# Changing a minibinder against a Bacillaceae lipoprotein

The binder covers two neighboring surfaces of this Bacillaceae lipoprotein. One is an exposed strand running from Gly134 to Phe141. The other is a largely hydrophobic patch of Phe105, Val109, Met112 and Met116, bordered by Lys103 and Tyr119. All structures and binding changes here are computed, and no measurement confirms them.

Target sequence: MNKHVVFILIVTFFMFCGCTKKEIYRYEGEPLEIAVAGDKKLPRFQNIVYDYVALADLDQSDTRYDALIITRSAFPEADQDKYVPFFQSVKYPVFFYGADDFKYFAFTVEGMTIDMAKYENSPYVQGFKNLDDGTRIGWGFELPNDEKEKVDEKEMLLRIFNAINSNND

Starting binder: SKQAAIDTIKDFLYPVLLLKKKEPPTDEEVEELGKLVESFSYDDDKGEMKYKFSPELEEIIENAPK

Modelled complex:
């Protein structure tokens, strides 16, 4: 494609994106491109690009993403054993958004299911990153027990972005 | 918290043993398997755990029956 066609498509895309969500939140870290698997539309932030994709499209060589966020509707698909090699080898951080009743290890072990990994009071957001030396990083971000309407998805996502940036060095 | 991160590792080891034994493991069996965790640290400021399983533990996980 020539660059004029690409430019026109980009401009048109921005016009459509402005129809349903008007709020763009502040984010002062490095620009991030984040793959999102699931039906949930995440709050928009400055310098954050969400690419809403099917999990099946990611497991072949998606090395351009700074992270993957998996939301609840994609959890049953992510639990399939065919994705275990992907989760065991992926080099960018992976976060499970809304995973408050199971442990994320359900997705990283062949034969293990969400039902086998059911745990009450699991962190609302759980994440991991594989390091080159075999070390793994794990994250658990809990909702405050006594914060009802003041804690929102904006604060959870900012914690995710900060975790990504802290481990990109 | 550090204890919550330690509990998360134990919560992982339990179902690994369940797959291997085909029956519920005891707390003692989980603790013994946990000794094969080669390193563990927790950073309170970042809310991050870092951990590494020994090669023996990785083999047990990979070879757990399905």
């Amino acid at each position: 494609m020539n660059k004029h066609v690409v430019f026109i498509l980009i401009v048109t895309f921005f016009m459509f994106c402005g129809c349903t969500k008007k709020e763009i939140y502040r984010y002062e870290g490095e620009p991030l491109e984040i793959a999102v698997a699931g039906d949930k539309k995440l709050p928009r932030f400055q310098n954050i690009v969400y690419d809403y994709v099917a999990l099946a499209d990611l497991d072949q060589s998606d090395t351009r993403y700074d992270a993957l966020i998996i939301t609840r509707s994609a959890f049953p698909e992510a639990d399939q054993d065919k994705y275990v090699p992907f989760f065991q080898s992926v080099k960018y951080p992976v976060f499970f958004y809304g995973a408050d009743d199971f442990k994320y290890f359900a997705f990283t072990v062949e034969g293990m299911t969400i039902d086998m990994a059911k745990y009450e009071n699991s962190p609302y957001v759980q994440g991991f990153k594989n390091l080159d030396d075999g070390t793994r990083i794990g994250w658990g971000f809990e909702l405050p027990n006594d914060e009802k309407e003041k804690v929102d998805e904006k604060e959870m996502l900012l914690r995710i972005f900060n975790a990504i940036n802290s481990n990109n060095d | 918290s550090k204890q919550a991160a330690i509990d998360t590792i134990k919560d992982f080891l339990y179902p690994v043993l369940l797959l291997k034994k085909k029956e519920p493991p005891t707390d003692e069996e989980v603790e013994e398997l946990g000794k094969l965790v080669e390193s563990f640290s927790y950073d309170d400021d970042k809310g991050e755990m870092k951990y590494k399983f020994s090669p023996e533990l990785e083999e047990i996980i990979e070879n757990a029956p399905k």

The binder has 66 residues, so any residue numbered above 100 belongs to the target. Its helix 1 lays Thr8, Asp11, Phe12, Pro15 and Leu19 across the patch. Its strand 2 pairs with the target strand through backbone hydrogen bonds from Met49 to Gly138 and from Tyr51 to Arg136. From helix 3, Glu58 forms a salt bridge with Arg136 and Ile61 rests on Val109.

Each candidate is made from, and compared with, the best design so far, called the parent sequence.

## D11G + Y51D

Following D11G + Y51D, the target is predicted to be bound far worse than by the parent sequence. No reliable complex emerges. In the parent, Asp11 forms a salt bridge with target Lys103, while Tyr51 hydrogen-bonds to Tyr104 and lies against Phe105 and Arg136. Glycine cannot keep the bridge and aspartate cannot replace a ring, so either could be responsible.

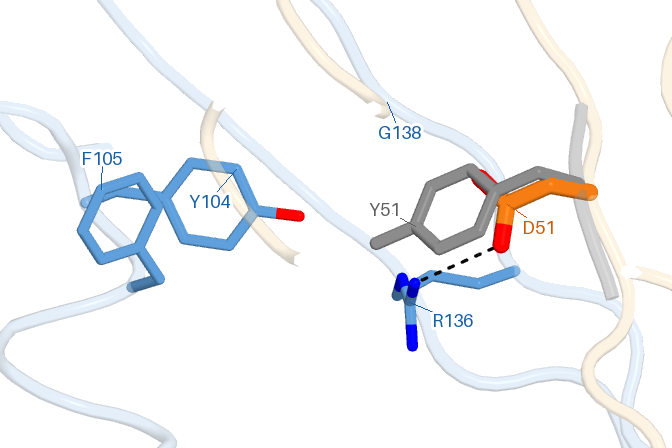
Y51D near target Tyr104, Phe105 and Arg136, with the old side chain gray, the new one orange and target residues blue. The close-ups each come from a single predicted structure, whose polar contacts are dashed; a bond that most other predictions lack is treated as absent in the text.

## T8Q + E48L

Predicted binding after T8Q + E48L is greatly reduced, and the binder's placement becomes uncertain. Thr8 in helix 1 normally hydrogen-bonds to target Lys103 and touches Phe105, a fit that glutamine may be too long for. Glu48 in strand 2 hydrogen-bonds to Trp139 and Asn167, which a leucine side chain cannot do.

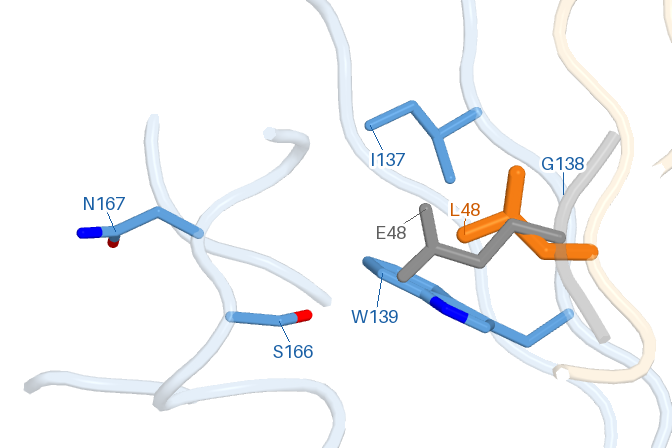
E48L beside target Ile137, Trp139 and Asn167.

## K52S + I61V

K52S + I61V in the binder weakens modelled binding. Ser52 loses lysine's hydrogen bond to the backbone of target Asp133 and only grazes Gly134 and Thr135, while Val61 no longer holds Val109. Both side chains seem too short, and a new backbone bond from binder Gly47 to Gly140 does not compensate.

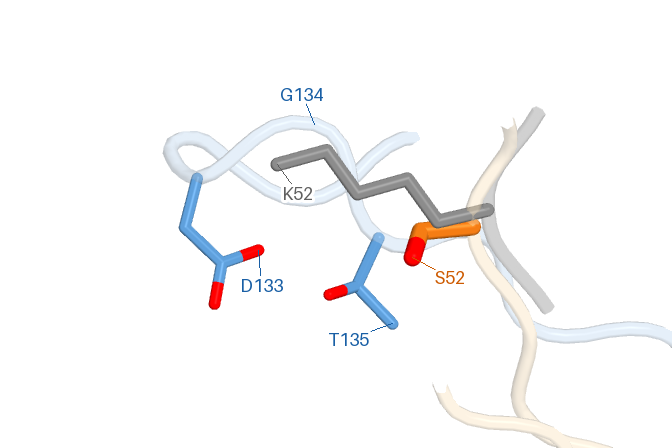
K52S beside target Asp133, Gly134 and Thr135.

## D11Q + K52E

On this prediction, D11Q + K52E would make binding weaker. Neutral Gln11 hydrogen-bonds to target Tyr119 but gives up the Lys103 salt bridge. Glu52 cannot donate a hydrogen bond to the Asp133 backbone and keeps only Thr135. The binder shifts, gaining contact with Glu142 while its Phe12 leaves Val109.

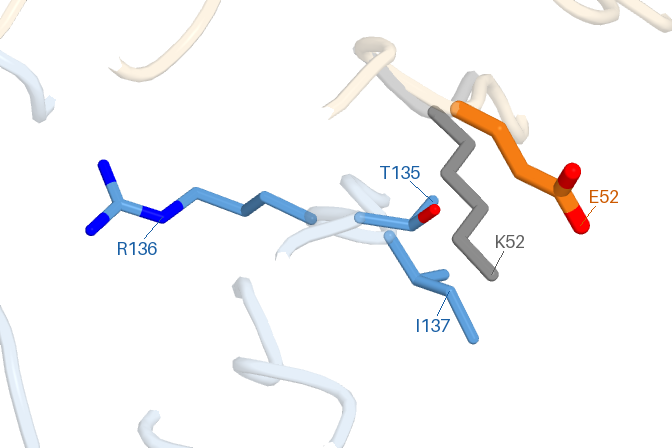
K52E near target Thr135, Arg136 and Ile137, with the old binder superimposed on the new pose.

## L19V + E48N

The calculation places L19V + E48N far below the parent sequence, with no dependable binding arrangement. Leu19 in helix 1 spans target Gly111, Met112 and Met116, and valine offers less reach. Asn48 is polar but shorter than glutamate and uncharged, so it may miss Trp139 and Asn167.

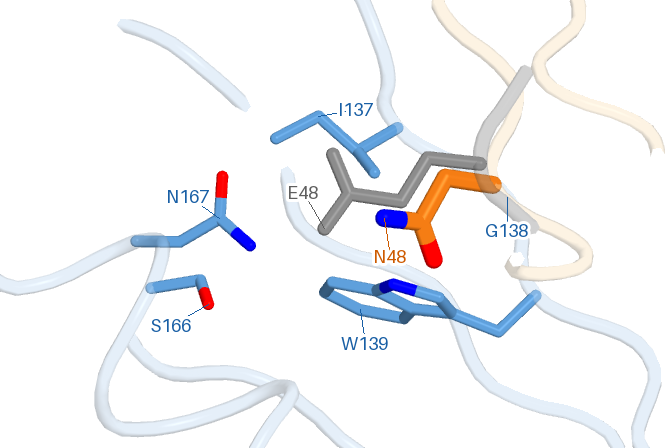
E48N near target Ile137, Trp139 and Asn167, with the variant superimposed on the earlier design's pose.

## F12V + E48R

Expected affinity for F12V + E48R declines from the parent sequence. The Phe12 ring covers target Phe105 and Val109, whereas the smaller valine makes no lasting contact. Arg48 still lies along Ile137 and Trp139 but lacks glutamate's hydrogen bonds. Hydrophobic and polar losses may both contribute.

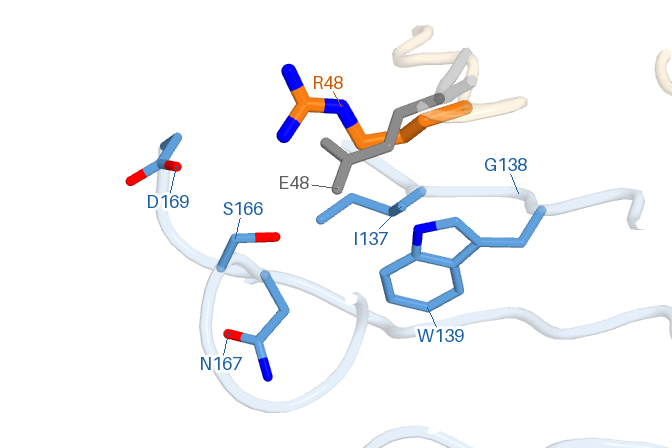
E48R beside target Ile137, Trp139 and Asn167.

## P15D + K52L

Following P15D + K52L, the target is predicted to be bound far better than by the parent sequence. Asp15 keeps proline's contact with target Met112 and adds a hydrogen bond to Tyr119, and binder Phe12 now reaches Met112 too. Leu52 touches only Gly134, and the bridge from Asp11 to Lys103 disappears.

A plausible reading is that aspartate suits the polar rim of the patch and that removing proline relaxes helix 1, though the two changes are not separated here. This candidate becomes the parent sequence.

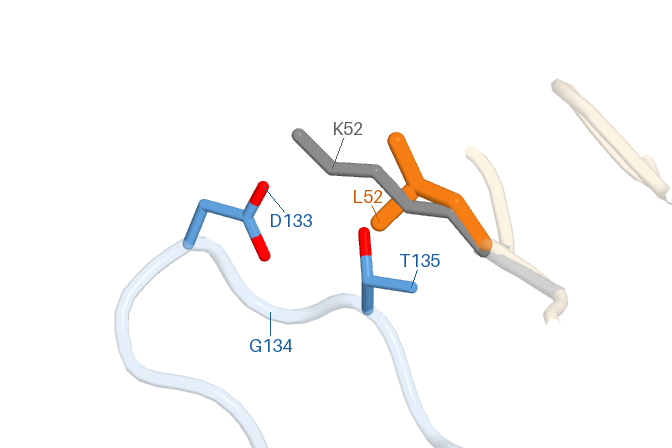
K52L beside target Asp133, Gly134 and Thr135.

## F12Y + F53N

Computed binding after F12Y + F53N is sharply reduced, and no trustworthy complex forms. Tyrosine adds a hydroxyl to a ring that sits among target Phe105, Val109 and Met112. Phe53 only brushes Arg136, so any harm from asparagine might come through the binder's own fold.

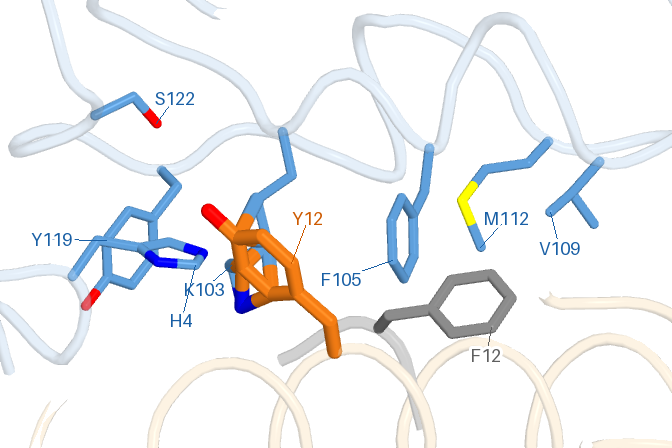
F12Y among target Phe105, Val109 and Met112.

## F12Y + L52F

F12Y + L52F is expected to weaken binding. Tyr12 keeps target Phe105 but loses Val109 and Met112, while the bulkier Phe52 trades Gly134 for Thr135 and Ile137. The binder moves and picks up Glu142, but helix 1 gives up several contacts with the patch, which may explain the decline.

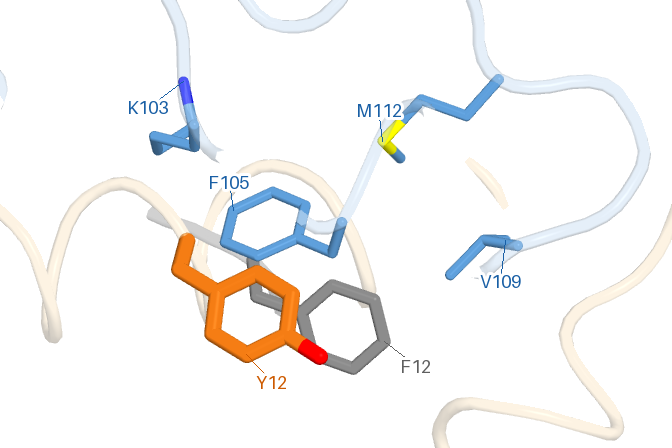
F12Y near target Phe105, Val109 and Met112.

## F12Y + L19I

On this prediction, F12Y + L19I would make binding weaker. Ile19 keeps target Gly111 and Met116 and adds Met112, but Tyr12 loses Met112 and binder Ile61 comes off Val109. Tyr12 fails to reach Met112 with either modelled pose, suggesting that its hydroxyl fits this greasy site poorly.

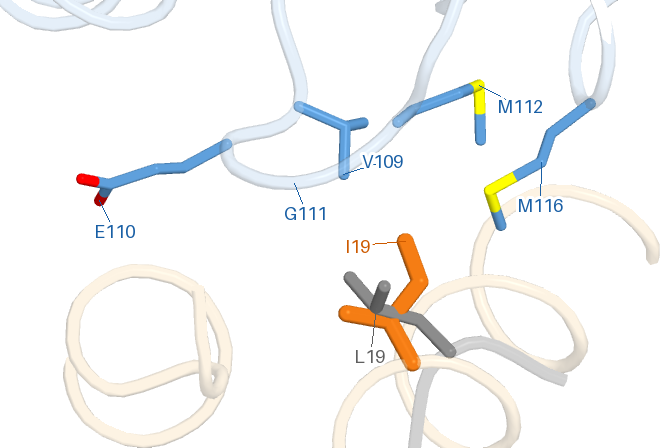
L19I beside target Gly111, Met112 and Met116.

## F12L + I61L

The model places F12L + I61L below the parent sequence. Leu12 retains only target Phe105, and Leu61 loses steady contact with Val109. Both remain hydrophobic, yet neither now covers Val109, so shape appears to matter as well.

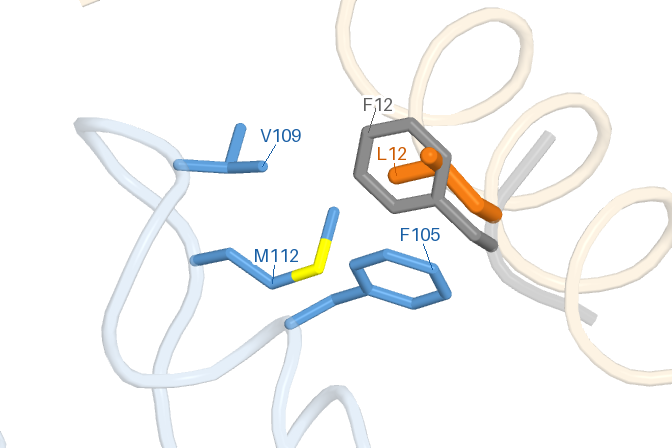
F12L beside target Phe105, Val109 and Met112.

## D15P + L52M

Predicted affinity for D15P + L52M drops steeply from the parent sequence. Pro15 touches target Met112 but cannot hydrogen-bond to Tyr119, and binder Leu19 and Ile61 lose Gly111 and Val109, respectively. Met52 actually adds contact with Thr135, which points toward position 15 without proving it.

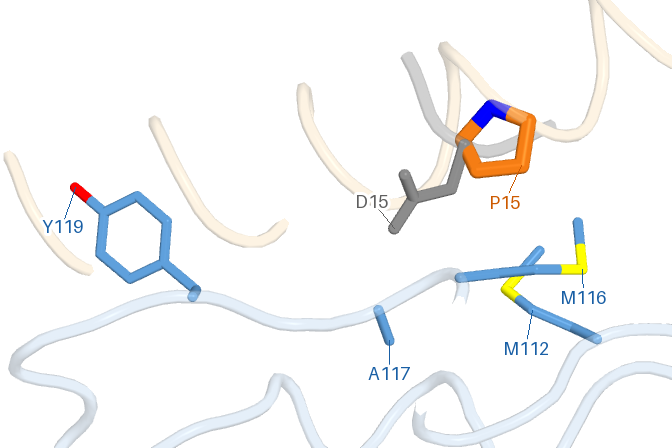
D15P beside target Met112, Met116 and Tyr119.

## K46E + L52R

Following K46E + L52R, the target is expected to be bound worse than by the parent sequence. The charge reversal at binder loop position 46 removes a faint contact with target Ser166. Arg52 leaves Gly134 and only skims Thr135, without forming lysine's bond to Asp133. These small differences do not clearly explain the result.

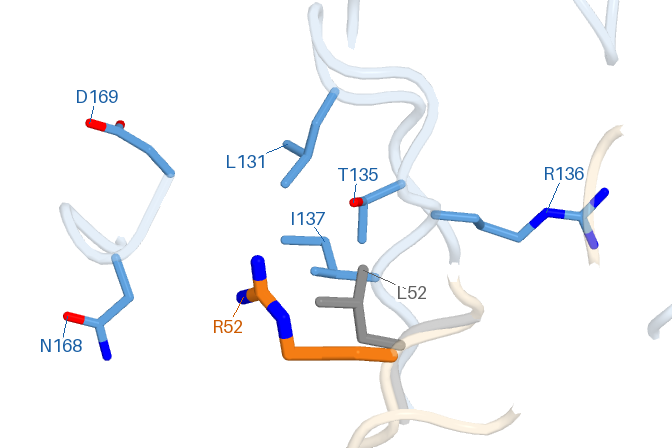
L52R near target Thr135, Arg136 and Ile137, with the old binder superimposed on the new pose.

## F12G + L52K

Modelled binding after F12G + L52K is greatly reduced. Lys52 regains its hydrogen bond to the target Asp133 backbone, and binder Lys66 forms a salt bridge with Glu110. Gly12, however, scarcely meets Phe105 and Met112, and Thr8 loses Phe105. Removing the ring probably leaves a gap, and glycine may also loosen the helix.

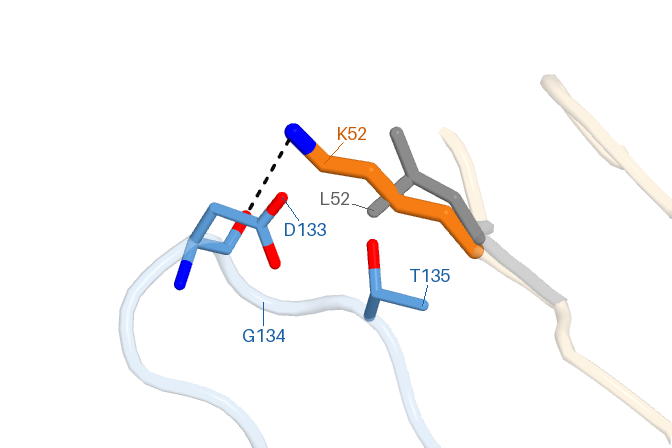
L52K beside target Asp133, Gly134 and Thr135.

## A4G + F12K

A4G + F12K in the binder weakens predicted binding. Gly4 loses only a marginal contact with target Glu142. Lys12 keeps Phe105 but brings a charge to a hydrophobic site and misses Val109 and Met112. Binder Leu19 and Ile61 also lose contacts, suggesting a disturbance across the patch.

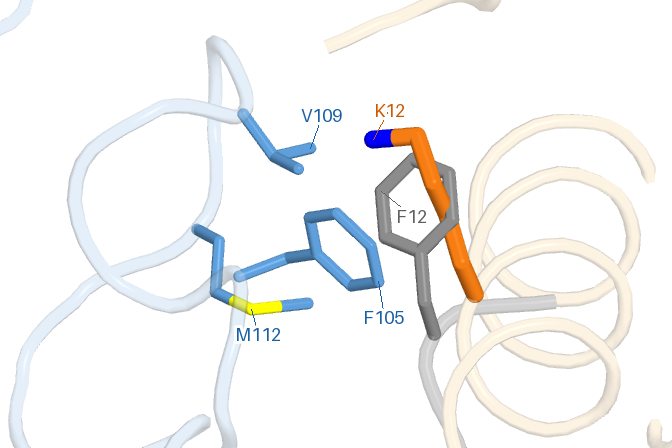
F12K beside target Phe105, Val109 and Met112.

## V16G + E48I

On this prediction, V16G + E48I would make binding much weaker. The binder cannot be placed with confidence. Val16 has little contact with target Met112, but glycine could destabilize helix 1. Isoleucine suits a strand, yet at position 48 its side chain cannot hydrogen-bond to Trp139 or Asn167.

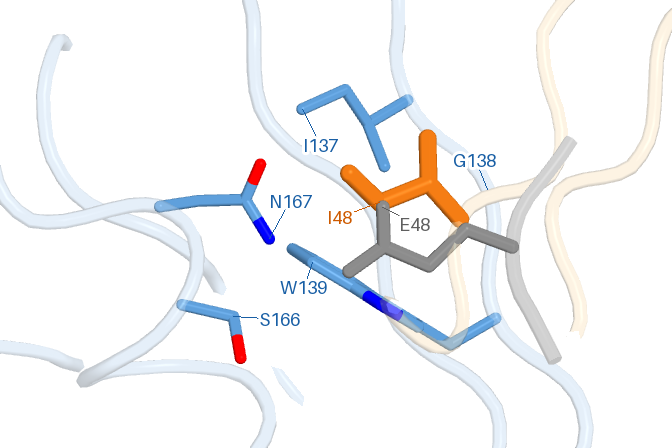
E48I near target Ile137, Trp139 and Asn167, with the variant superimposed on the earlier design's pose.

## T8N + E48R

The calculation puts T8N + E48R far below the parent sequence. Asn8 trades threonine's hydrogen bond to target Lys103 for bonds to Ser122 and the Tyr104 backbone. Arg48 merely rests on Trp139. The binder shifts, taking Asp15 off Met112 and Leu52 off Gly134, so the new polar contacts seem to come at the expense of the overall fit.

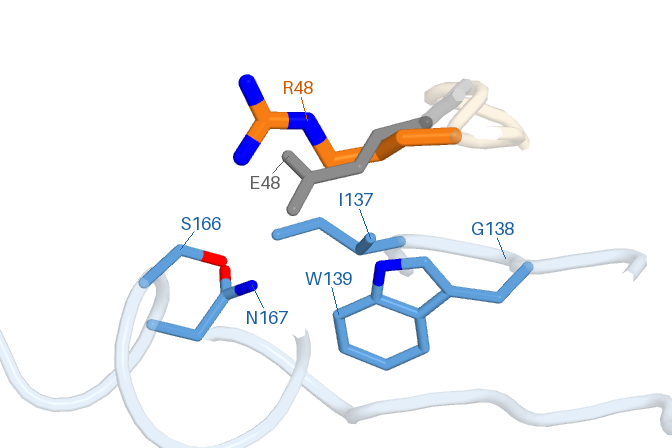
E48R beside target Ile137, Trp139 and Asn167.

## D11E + L18P

Expected affinity for D11E + L18P falls far from that of the parent sequence, and no credible complex results. Glutamate keeps the charge of Asp11, which contacts target Tyr119. Proline replaces a leucine that rests on Met116 and removes a backbone hydrogen-bond donor from helix 1. That makes it the likelier cause, although neither change is tested alone.

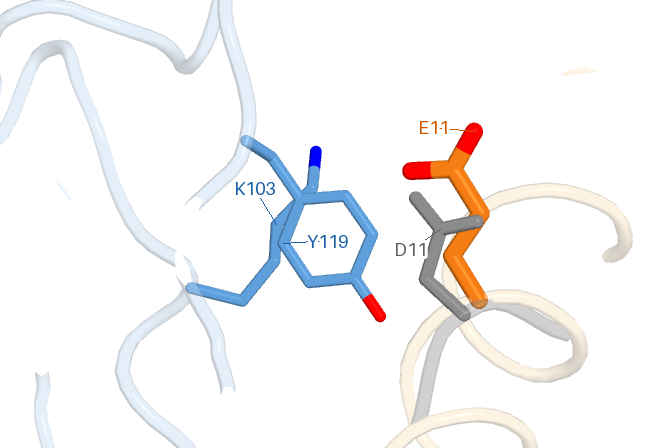
D11E near target Lys103 and Tyr119, with the variant superimposed on the earlier design's pose.

## L52K + P65N

Following L52K + P65N, the target is predicted to be bound better than by the parent sequence. Lys52 again hydrogen-bonds to the target Asp133 backbone and lies along Gly134 and Thr135. Near the binder's C-terminus, Asn65 settles against Glu110 and Gly111, where proline only grazes Glu110. Asp11 recovers its Lys103 salt bridge, and both Asp11 and Asp15 gain Phe105. Either change could contribute, and both are carried forward.

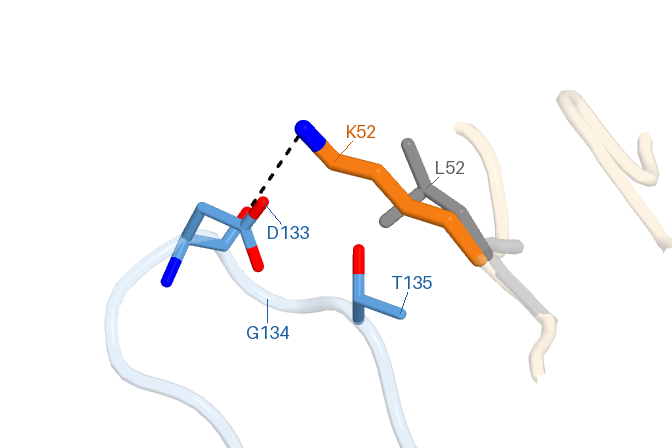
L52K beside target Asp133, Gly134 and Thr135.

## The resulting design

That candidate is the best overall. Because position 52 is back to lysine, it differs from the start only by P15D + P65N. It is predicted to bind far better than the starting binder, with a confidently modelled interface.

Final binder: SKQAAIDTIKDFLYDVLLLKKKEPPTDEEVEELGKLVESFSYDDDKGEMKYKFSPELEEIIENANK

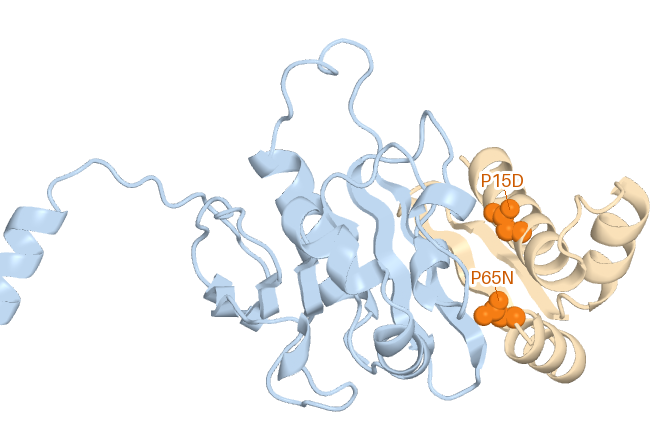
The whole final complex, with the target pale blue, the binder pale orange and side chains that differ from the start as orange spheres.

## What this target wants from a binder

The predictions favor a binder that covers the hydrophobic patch with a helix and pairs with the exposed strand. Since every candidate combines two changes, single-position preferences remain inferences.

On helix 1, they favor phenylalanine at 12 to span target Phe105, Val109 and Met112, with Leu18 and Leu19 against Met116. The rim suits short polar side chains: Thr8 and Asp11 for Lys103, and Asp15 for Tyr119.

On strand 2, they favor backbone pairing through Met49 and Tyr51, with the tyrosine also bonding to target Tyr104. Glutamate at 48 supplies hydrogen bonds to Trp139 and Asn167. Lysine at 52 reaches the Asp133 backbone, although leucine also appears in an improved design. Beyond the strand, the best model has Glu58 paired with Arg136, Ile61 on Val109 and Asn65 against Glu110 and Gly111.

The predictions argue against replacing Phe12 or Glu48, as every candidate that does so fares worse. They also disfavor new glycines or prolines in helix 1, valine or leucine at 61, and extra contacts that come with pulling the helix off its patch.